# Mutations in a minibinder against CheW

The starting design was a 67-residue minibinder, modelled with its first strand paired along a strand of the chemotaxis protein CheW from Deferribacterales. Every structure and binding outcome described here was computed, not measured.

Target sequence: MAVQQYVSFNLASEKYAVDIMYIEEIIRMMEVTHVPRAPEFIEGIINIRGKVIPVVDLKKKLNIGSFSHDNNTRIIIVNIRNKKVGFIVDSVNEVMRIDDNLIDEAPAVTLSMDRSYIKGVAKTNQGLIIIIDIGKVFSSGEENQLYGF

Starting design: QIPSELFPNLQRIRIRKHKGNIFLFFFPEDDVAYDDEYDPNVVTWRIDSNYDSTQISYSQYLRYISQ

The predicted pose of the binder on its target:
């Protein structure tokens, strides 16, 4: 079983992690340009060295809340099937190894629909970390809308 | 291995992948227009295919990607 490298981050009071293989860059929060008539899940856009990247508030996307601007707020720029997307997170914690054998199935008590993006929960010496398959966060319709950017 | 202290105070991290290696470039400044990996103040880490982490120089990075 493979040991994978993850970047852990916070959304509200909980720790999450995403496979580092998706991540291209992590930057400090910057002003997001609102795009009129953009799909609701798109917070707006940012310009990185001449490239326009759509930005998603990950707390809002996962129905946890919405971001607030503080010194810890970060944008994690990922590549999902050759499309760059920035995710706003409350803070970034570290790069860590997580053995796939330590990732348990998500608890059945989570009854919300469309939880396929949760790979599982890892028990670590820093507590429980929710492992997200960031490639499954968007529906196929939402993913098609991202290609328009 | 990679000091966790780098992340709460990070300005910007770039992550590149090459043939089973993961390279993390920790930039000291937050201006996203700045793009100079040569900068001696950029701290670079390599995670190899055995998941061992080491701090490397830019010349070592160039050697790894020239394969």

Binder Ile13 and Ile15 made the pairing through backbone hydrogen bonds to CheW Ile26 and Glu24. Around this seam, binder Phe7 lay against CheW Asn93 to Val95, a binder loop reached CheW Arg49, and binder Tyr51 met CheW Val3 and Arg97. Each trial was made from, and compared with, the best design up to that point, called the parent sequence.

## Trial 1: I15Y and Y51M

With I15Y and Y51M, the design was a far poorer predicted binder. Binder Ile15 had rested on CheW Ile20 and Ile23, and binder Tyr51 had hydrogen-bonded to the backbone of CheW Val3. The variant could not be placed reliably on the target. Crowding by the new tyrosine and loss of the old one's hydrogen bond are both possible causes.

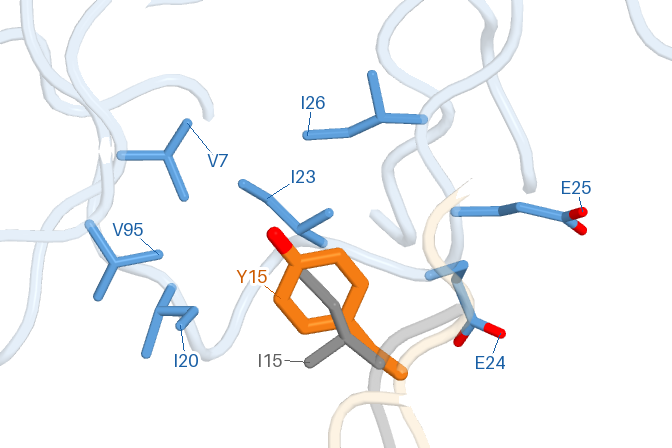
I15Y near CheW Ile20, Ile23 and Glu24, with the old side chain in gray, the new one in orange and target residues in blue. These views use one predicted model apiece and draw its polar contacts as dashes; a bond that most other predictions lack is treated as absent in the text.

## Trial 2: Q11P

Q11P raised predicted affinity and was carried forward. In the loop before the binder's first strand, Gln11 had hydrogen-bonded to CheW Arg28. Proline packed against that arginine, and the two backbones formed a hydrogen bond. Binder Leu24 also settled onto CheW Ile20. Proline restricts the backbone, so it may have held the loop in a shape that extended the strand pairing.

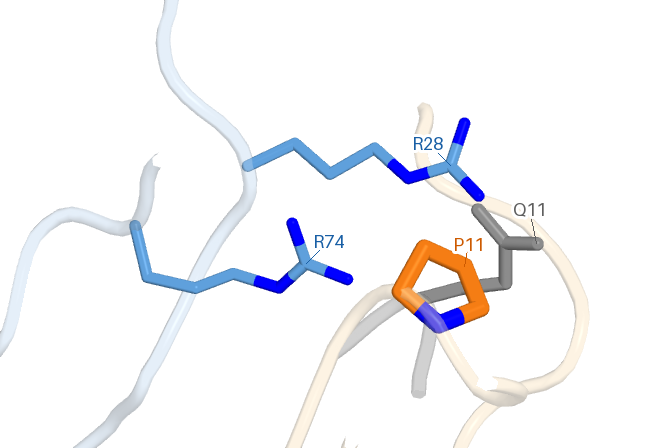
Q11P with CheW Arg28 and Arg74.

## Trial 3: F7S

The F7S variant underperformed in silico. From the binder's first helix, Phe7 had covered CheW Val92 through Val95, whereas serine only grazed Val92 and Asn93. Packing by binder Pro11, Leu24 and Tyr51 also diminished. A small polar group probably cannot replace the ring's broad nonpolar surface.

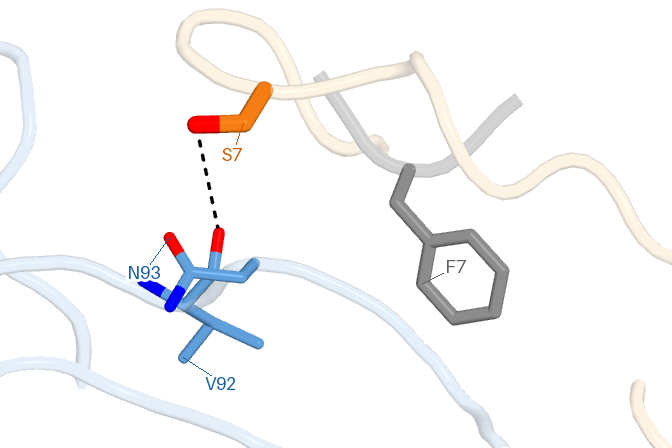
F7S near CheW Val92 and Asn93, with the old binder laid onto the new pose.

## Trial 4: R12V

R12V was predicted to be harmful. Arg12, in the binder's first strand, had formed a salt bridge with CheW Glu25, though close to the like charge of CheW Arg49. Valine packed against CheW Glu25 and Ile27, and binder Arg14 took over the salt bridge, apparently an inadequate substitute.

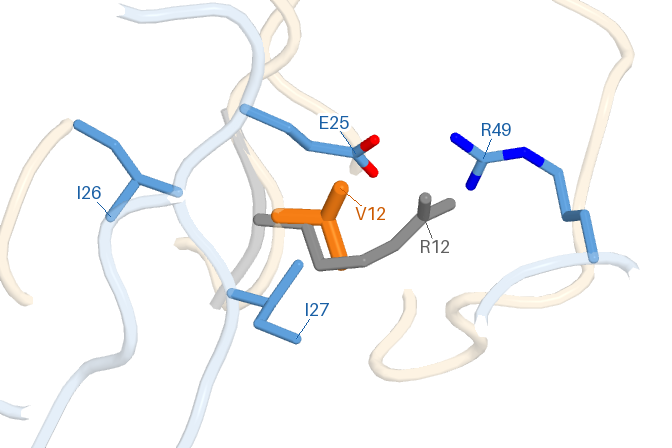
R12V with CheW Glu25, Ile27 and Arg49.

## Trial 5: L24M

Predicted affinity was about the same with L24M, and the parent sequence was retained. Leu24, in the binder's second strand, had touched CheW Ile20, and methionine reached CheW Val95 as well. A longer, flexible hydrophobic side chain seemed to fit without adding any benefit.

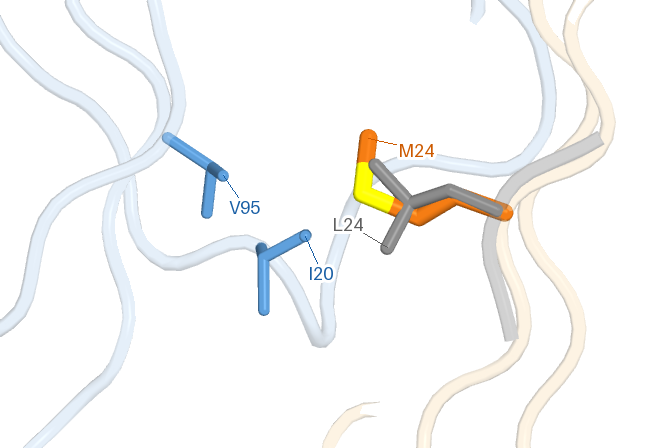
L24M with CheW Ile20 and Val95.

## Trial 6: K17V

K17V made predicted affinity much lower. From the binder's first strand, Lys17 had hydrogen-bonded to the backbone of CheW Ile20, Met21 and Ile23, where a short helix ends. Valine kept only the packing against Met21. Helix ends expose carbonyl oxygens that suit lysine's amino group, so losing those bonds likely explains the drop.

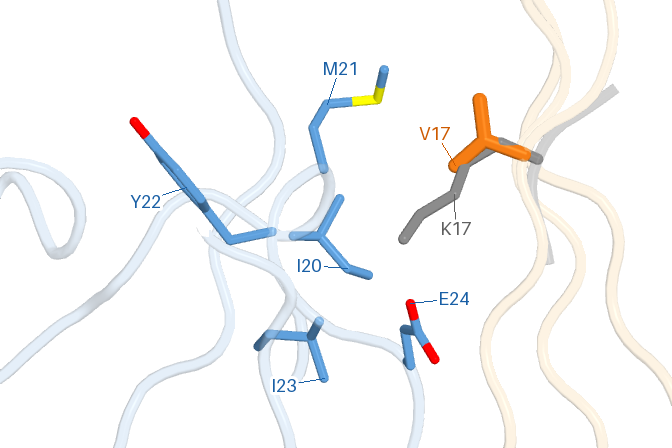
K17V with CheW Ile20, Met21 and Ile23.

## Trial 7: P8K and A33D

Together, P8K and A33D gave a better predicted binder, and both were kept. In the binder's helix, Pro8 had only brushed CheW Arg74, while Lys8 hydrogen-bonded to it through the backbone. In the binder's loop, Asp33 turned alanine's faint contact with CheW Arg49 into packing and a hydrogen bond to that residue's backbone. Either mutation, or both, could account for the gain.

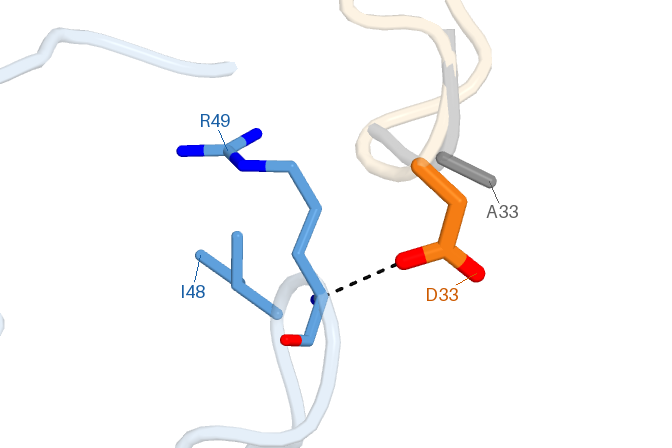
A33D with CheW Ile48 and Arg49.

## Trial 8: R12E

R12E produced a poorer predicted binder. The glutamate formed a salt bridge with CheW Arg49 but sat near the negative charge of CheW Glu25, arginine's former partner. Binder Arg14 again bridged to Glu25, and binder Val32 lost contacts with CheW Ile27, Met30 and Arg49. Taken with R12V, this suggests that Glu25 is better served from binder position 12.

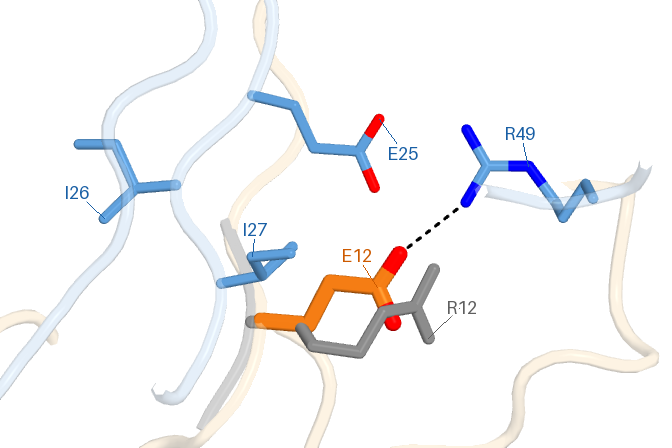
R12E with CheW Glu25, Ile27 and Arg49.

## Trial 9: Y38G

Y38G outperformed the parent sequence in silico and was carried forward. Neither tyrosine nor glycine at this loop position made lasting contact with the target, but binder Asp35 gained a salt bridge with CheW Arg49. The effect was presumably indirect, with glycine's flexibility letting the loop position that aspartate better.

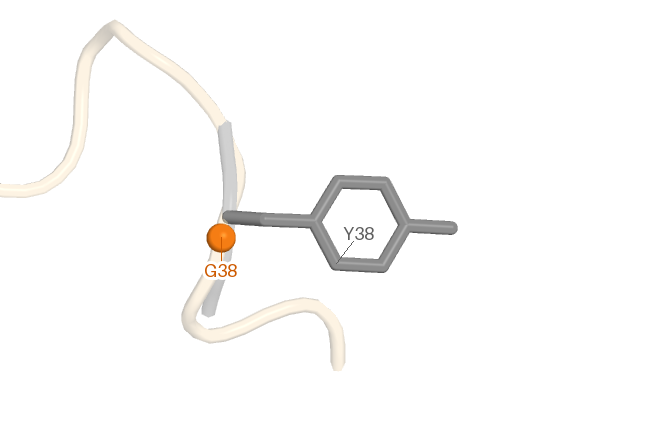
Y38G, with no target residue close enough to be drawn.

## Trial 10: V32F and D33G

The combination of V32F and D33G was predicted to be very harmful. Binder Val32 had nestled among CheW Ile27, Met30 and Ile48, with binder Asp33 against CheW Arg49. Neither replacement held a steady contact, and binder Asp35 lost Arg49 too. The ring may have been too bulky, the glycine too mobile, or both.

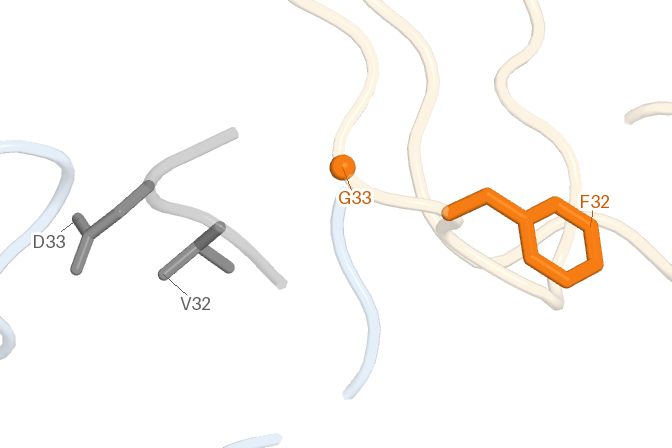
V32F and D33G, with the old binder laid onto the new pose and no target residue near enough to draw.

## Trial 11: I22V and D30G

Predicted affinity was lower with I22V and D30G. In the binder's second strand, Ile22 had spanned CheW Gln5 and Ile20, and the shorter valine reached only Ile20. Glycine removed the marginal contact of binder loop residue Asp30 with CheW Arg28, and binder Asp33 came away from CheW Arg49. The cost cannot be assigned to either mutation alone.

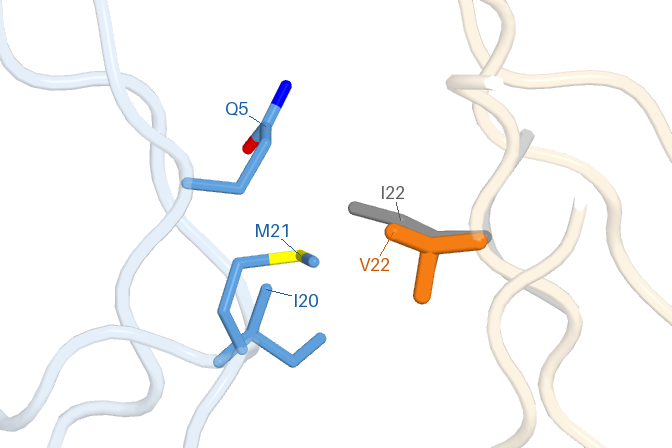
I22V with CheW Gln5, Ile20 and Met21.

## Trial 12: L24V

The L24V variant underperformed by a wide margin in silico. In this parent sequence, binder Leu24 only skimmed CheW Ile20 and Val95, and valine still skimmed Ile20, so local contacts explain little. Farther away, binder Val32 lost its hydrophobic packing. Since methionine was tolerated, the shorter, β-branched valine may have disturbed the binder's own fold.

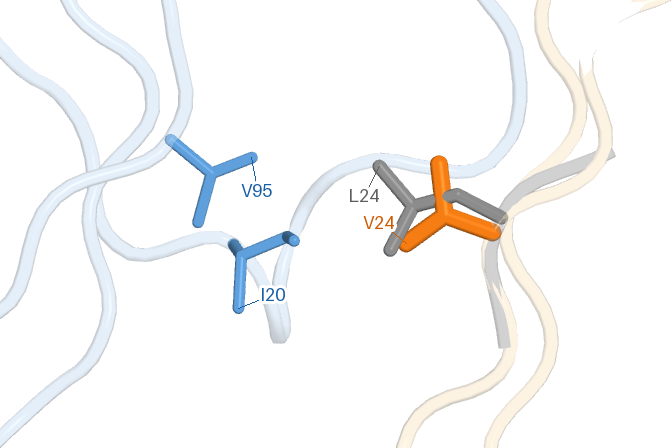
L24V with CheW Ile20 and Val95.

## Trial 13: K17M and D30E

K17M with D30E yielded a much poorer predicted binder. Methionine lay against CheW Met21 but could not make lysine's hydrogen bonds to the target backbone. Binder Glu30, like the aspartate before it, hardly reached CheW Arg28. The resemblance to K17V points to the missing lysine, although D30E may have contributed.

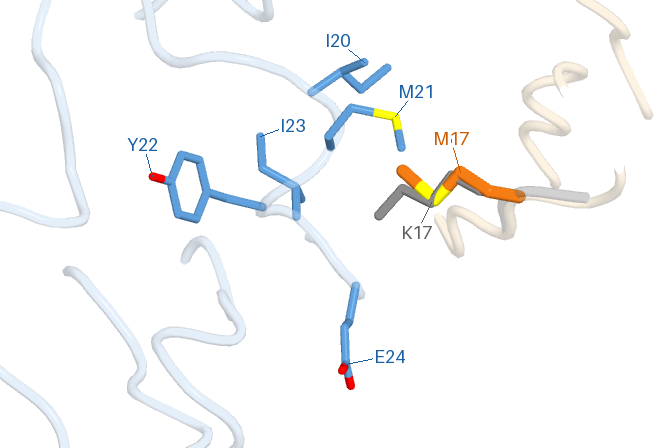
K17M with CheW Ile20, Met21 and Ile23.

## Trial 14: I22R

I22R lowered predicted affinity sharply. Arginine stayed on CheW Ile20 but traded isoleucine's contact with CheW Gln5 for Met21, while binder Val32 lost its packing on CheW Ile27, Met30 and Ile48. A long, charged side chain in this largely nonpolar spot may have shifted how the binder sat.

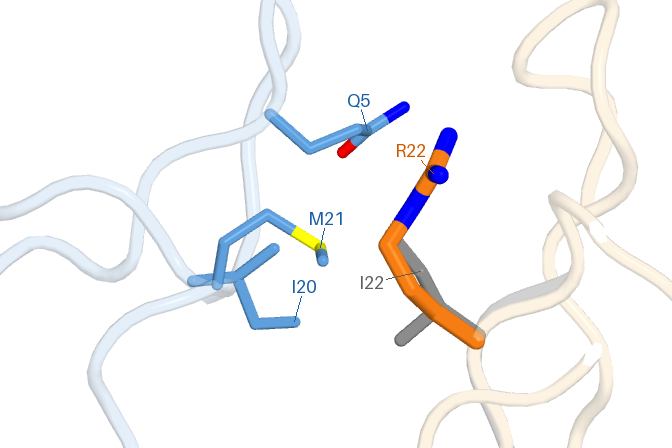
I22R with CheW Gln5, Ile20 and Met21.

## Trial 15: F7N and P11A

Paired, F7N and P11A were predicted to be strongly harmful. Asparagine kept none of the ring's packing on CheW Asn93 to Val95. Alanine preserved the backbone hydrogen bond with CheW Arg28 but lost proline's packing there. The result agreed with F7S, though the mutations' separate shares are unknown.

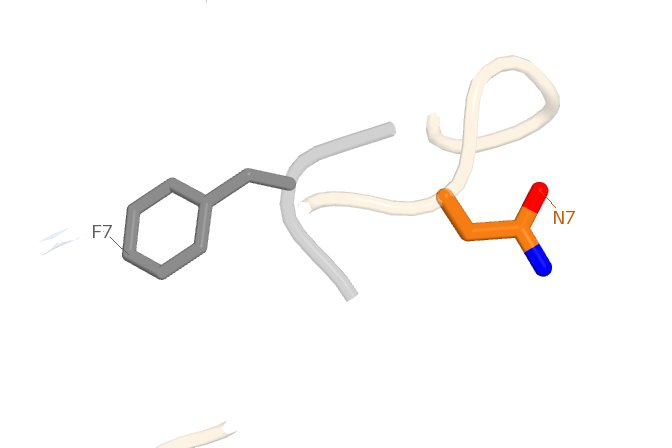
F7N, with the old binder laid onto the new pose and no target residue near enough to draw.

## Trial 16: D33N

With D33N, the design underperformed in silico. Binder Asp33 had hydrogen-bonded to the backbone of CheW Arg49, whereas asparagine found no stable contact, and neighbouring binder Val32 lost CheW Ile27 and Met30. The two side chains are similar in size, so the carboxylate itself probably helped secure the loop.

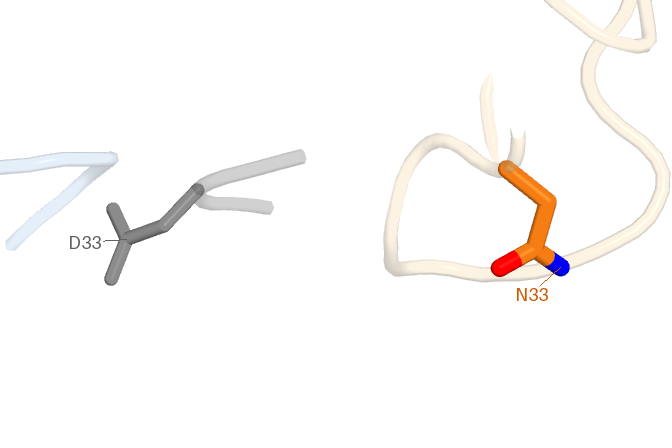
D33N, with the old binder laid onto the new pose and no target residue near enough to draw.

## Trial 17: I13M and I15M

Predicted affinity was far lower with I13M and I15M. Both methionines kept the backbone pairing, but binder Met13 spread onto CheW Ile20, and binder Met15 exchanged CheW Ile20 and Ile23 for Met21. Binder Lys8 and Pro11 lost their hydrogen bonds to the target. The β-branched isoleucines, which favor strands, may have seated this edge more precisely, though neither mutation was tested alone.

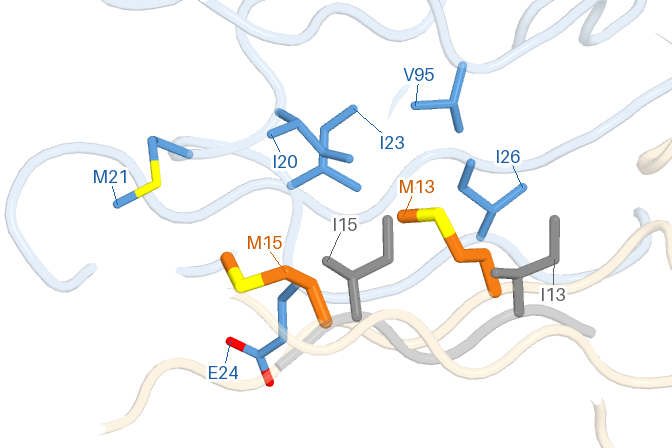
I13M and I15M with CheW Ile20, Met21, Ile23, Glu24 and Ile26.

## The design with P8K, Q11P, A33D and Y38G

The best design overall came from trial 9 and carried these four mutations. It was a far better predicted binder than the starting design, and its interface was modelled with confidence.

Final sequence: QIPSELFKNLPRIRIRKHKGNIFLFFFPEDDVDYDDEGDPNVVTWRIDSNYDSTQISYSQYLRYISQ

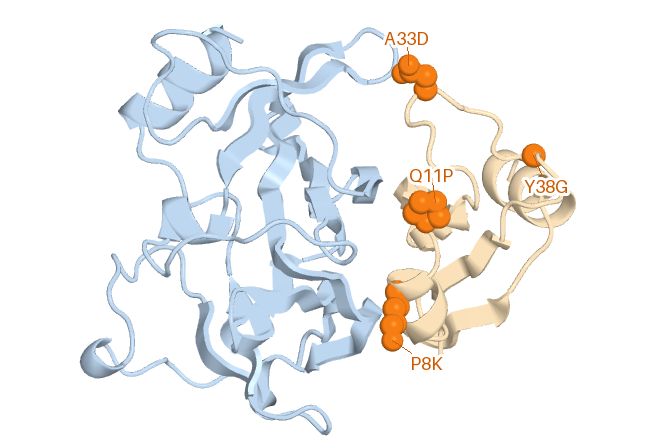
The whole final complex, with CheW in pale blue, the binder in pale orange and the side chains that differ from the start as orange spheres.

## What the predictions favor against CheW

The predictions favor a binder strand paired with CheW Glu24 to Arg28, carrying isoleucines at 13 and 15 and preceded by proline at 11. On that strand, they favor arginine at 12 for CheW Glu25 and lysine at 17 for the backbone of CheW Ile20, Met21 and Ile23. Hydrophobic support comes from a large ring at binder position 7, isoleucine at 22, and leucine or methionine at 24.

In the binder's loop, the preferred arrangement is a compact valine at 32 against CheW Ile27, Met30 and Ile48, aspartates at 33 and 35 for CheW Arg49, and glycine at 38. The best design also kept binder Lys8 at CheW Arg74 and binder Tyr51 at CheW Val3, though neither was varied alone.

On the binder, the predictions argue against small polar residues at 7, valine or glutamate at 12, nonpolar residues at 17, arginine at 22, valine at 24 and a neutral residue at 33. Larger or more flexible side chains at 13, 15 and 32 also fared poorly in silico, but that evidence came only from paired mutations.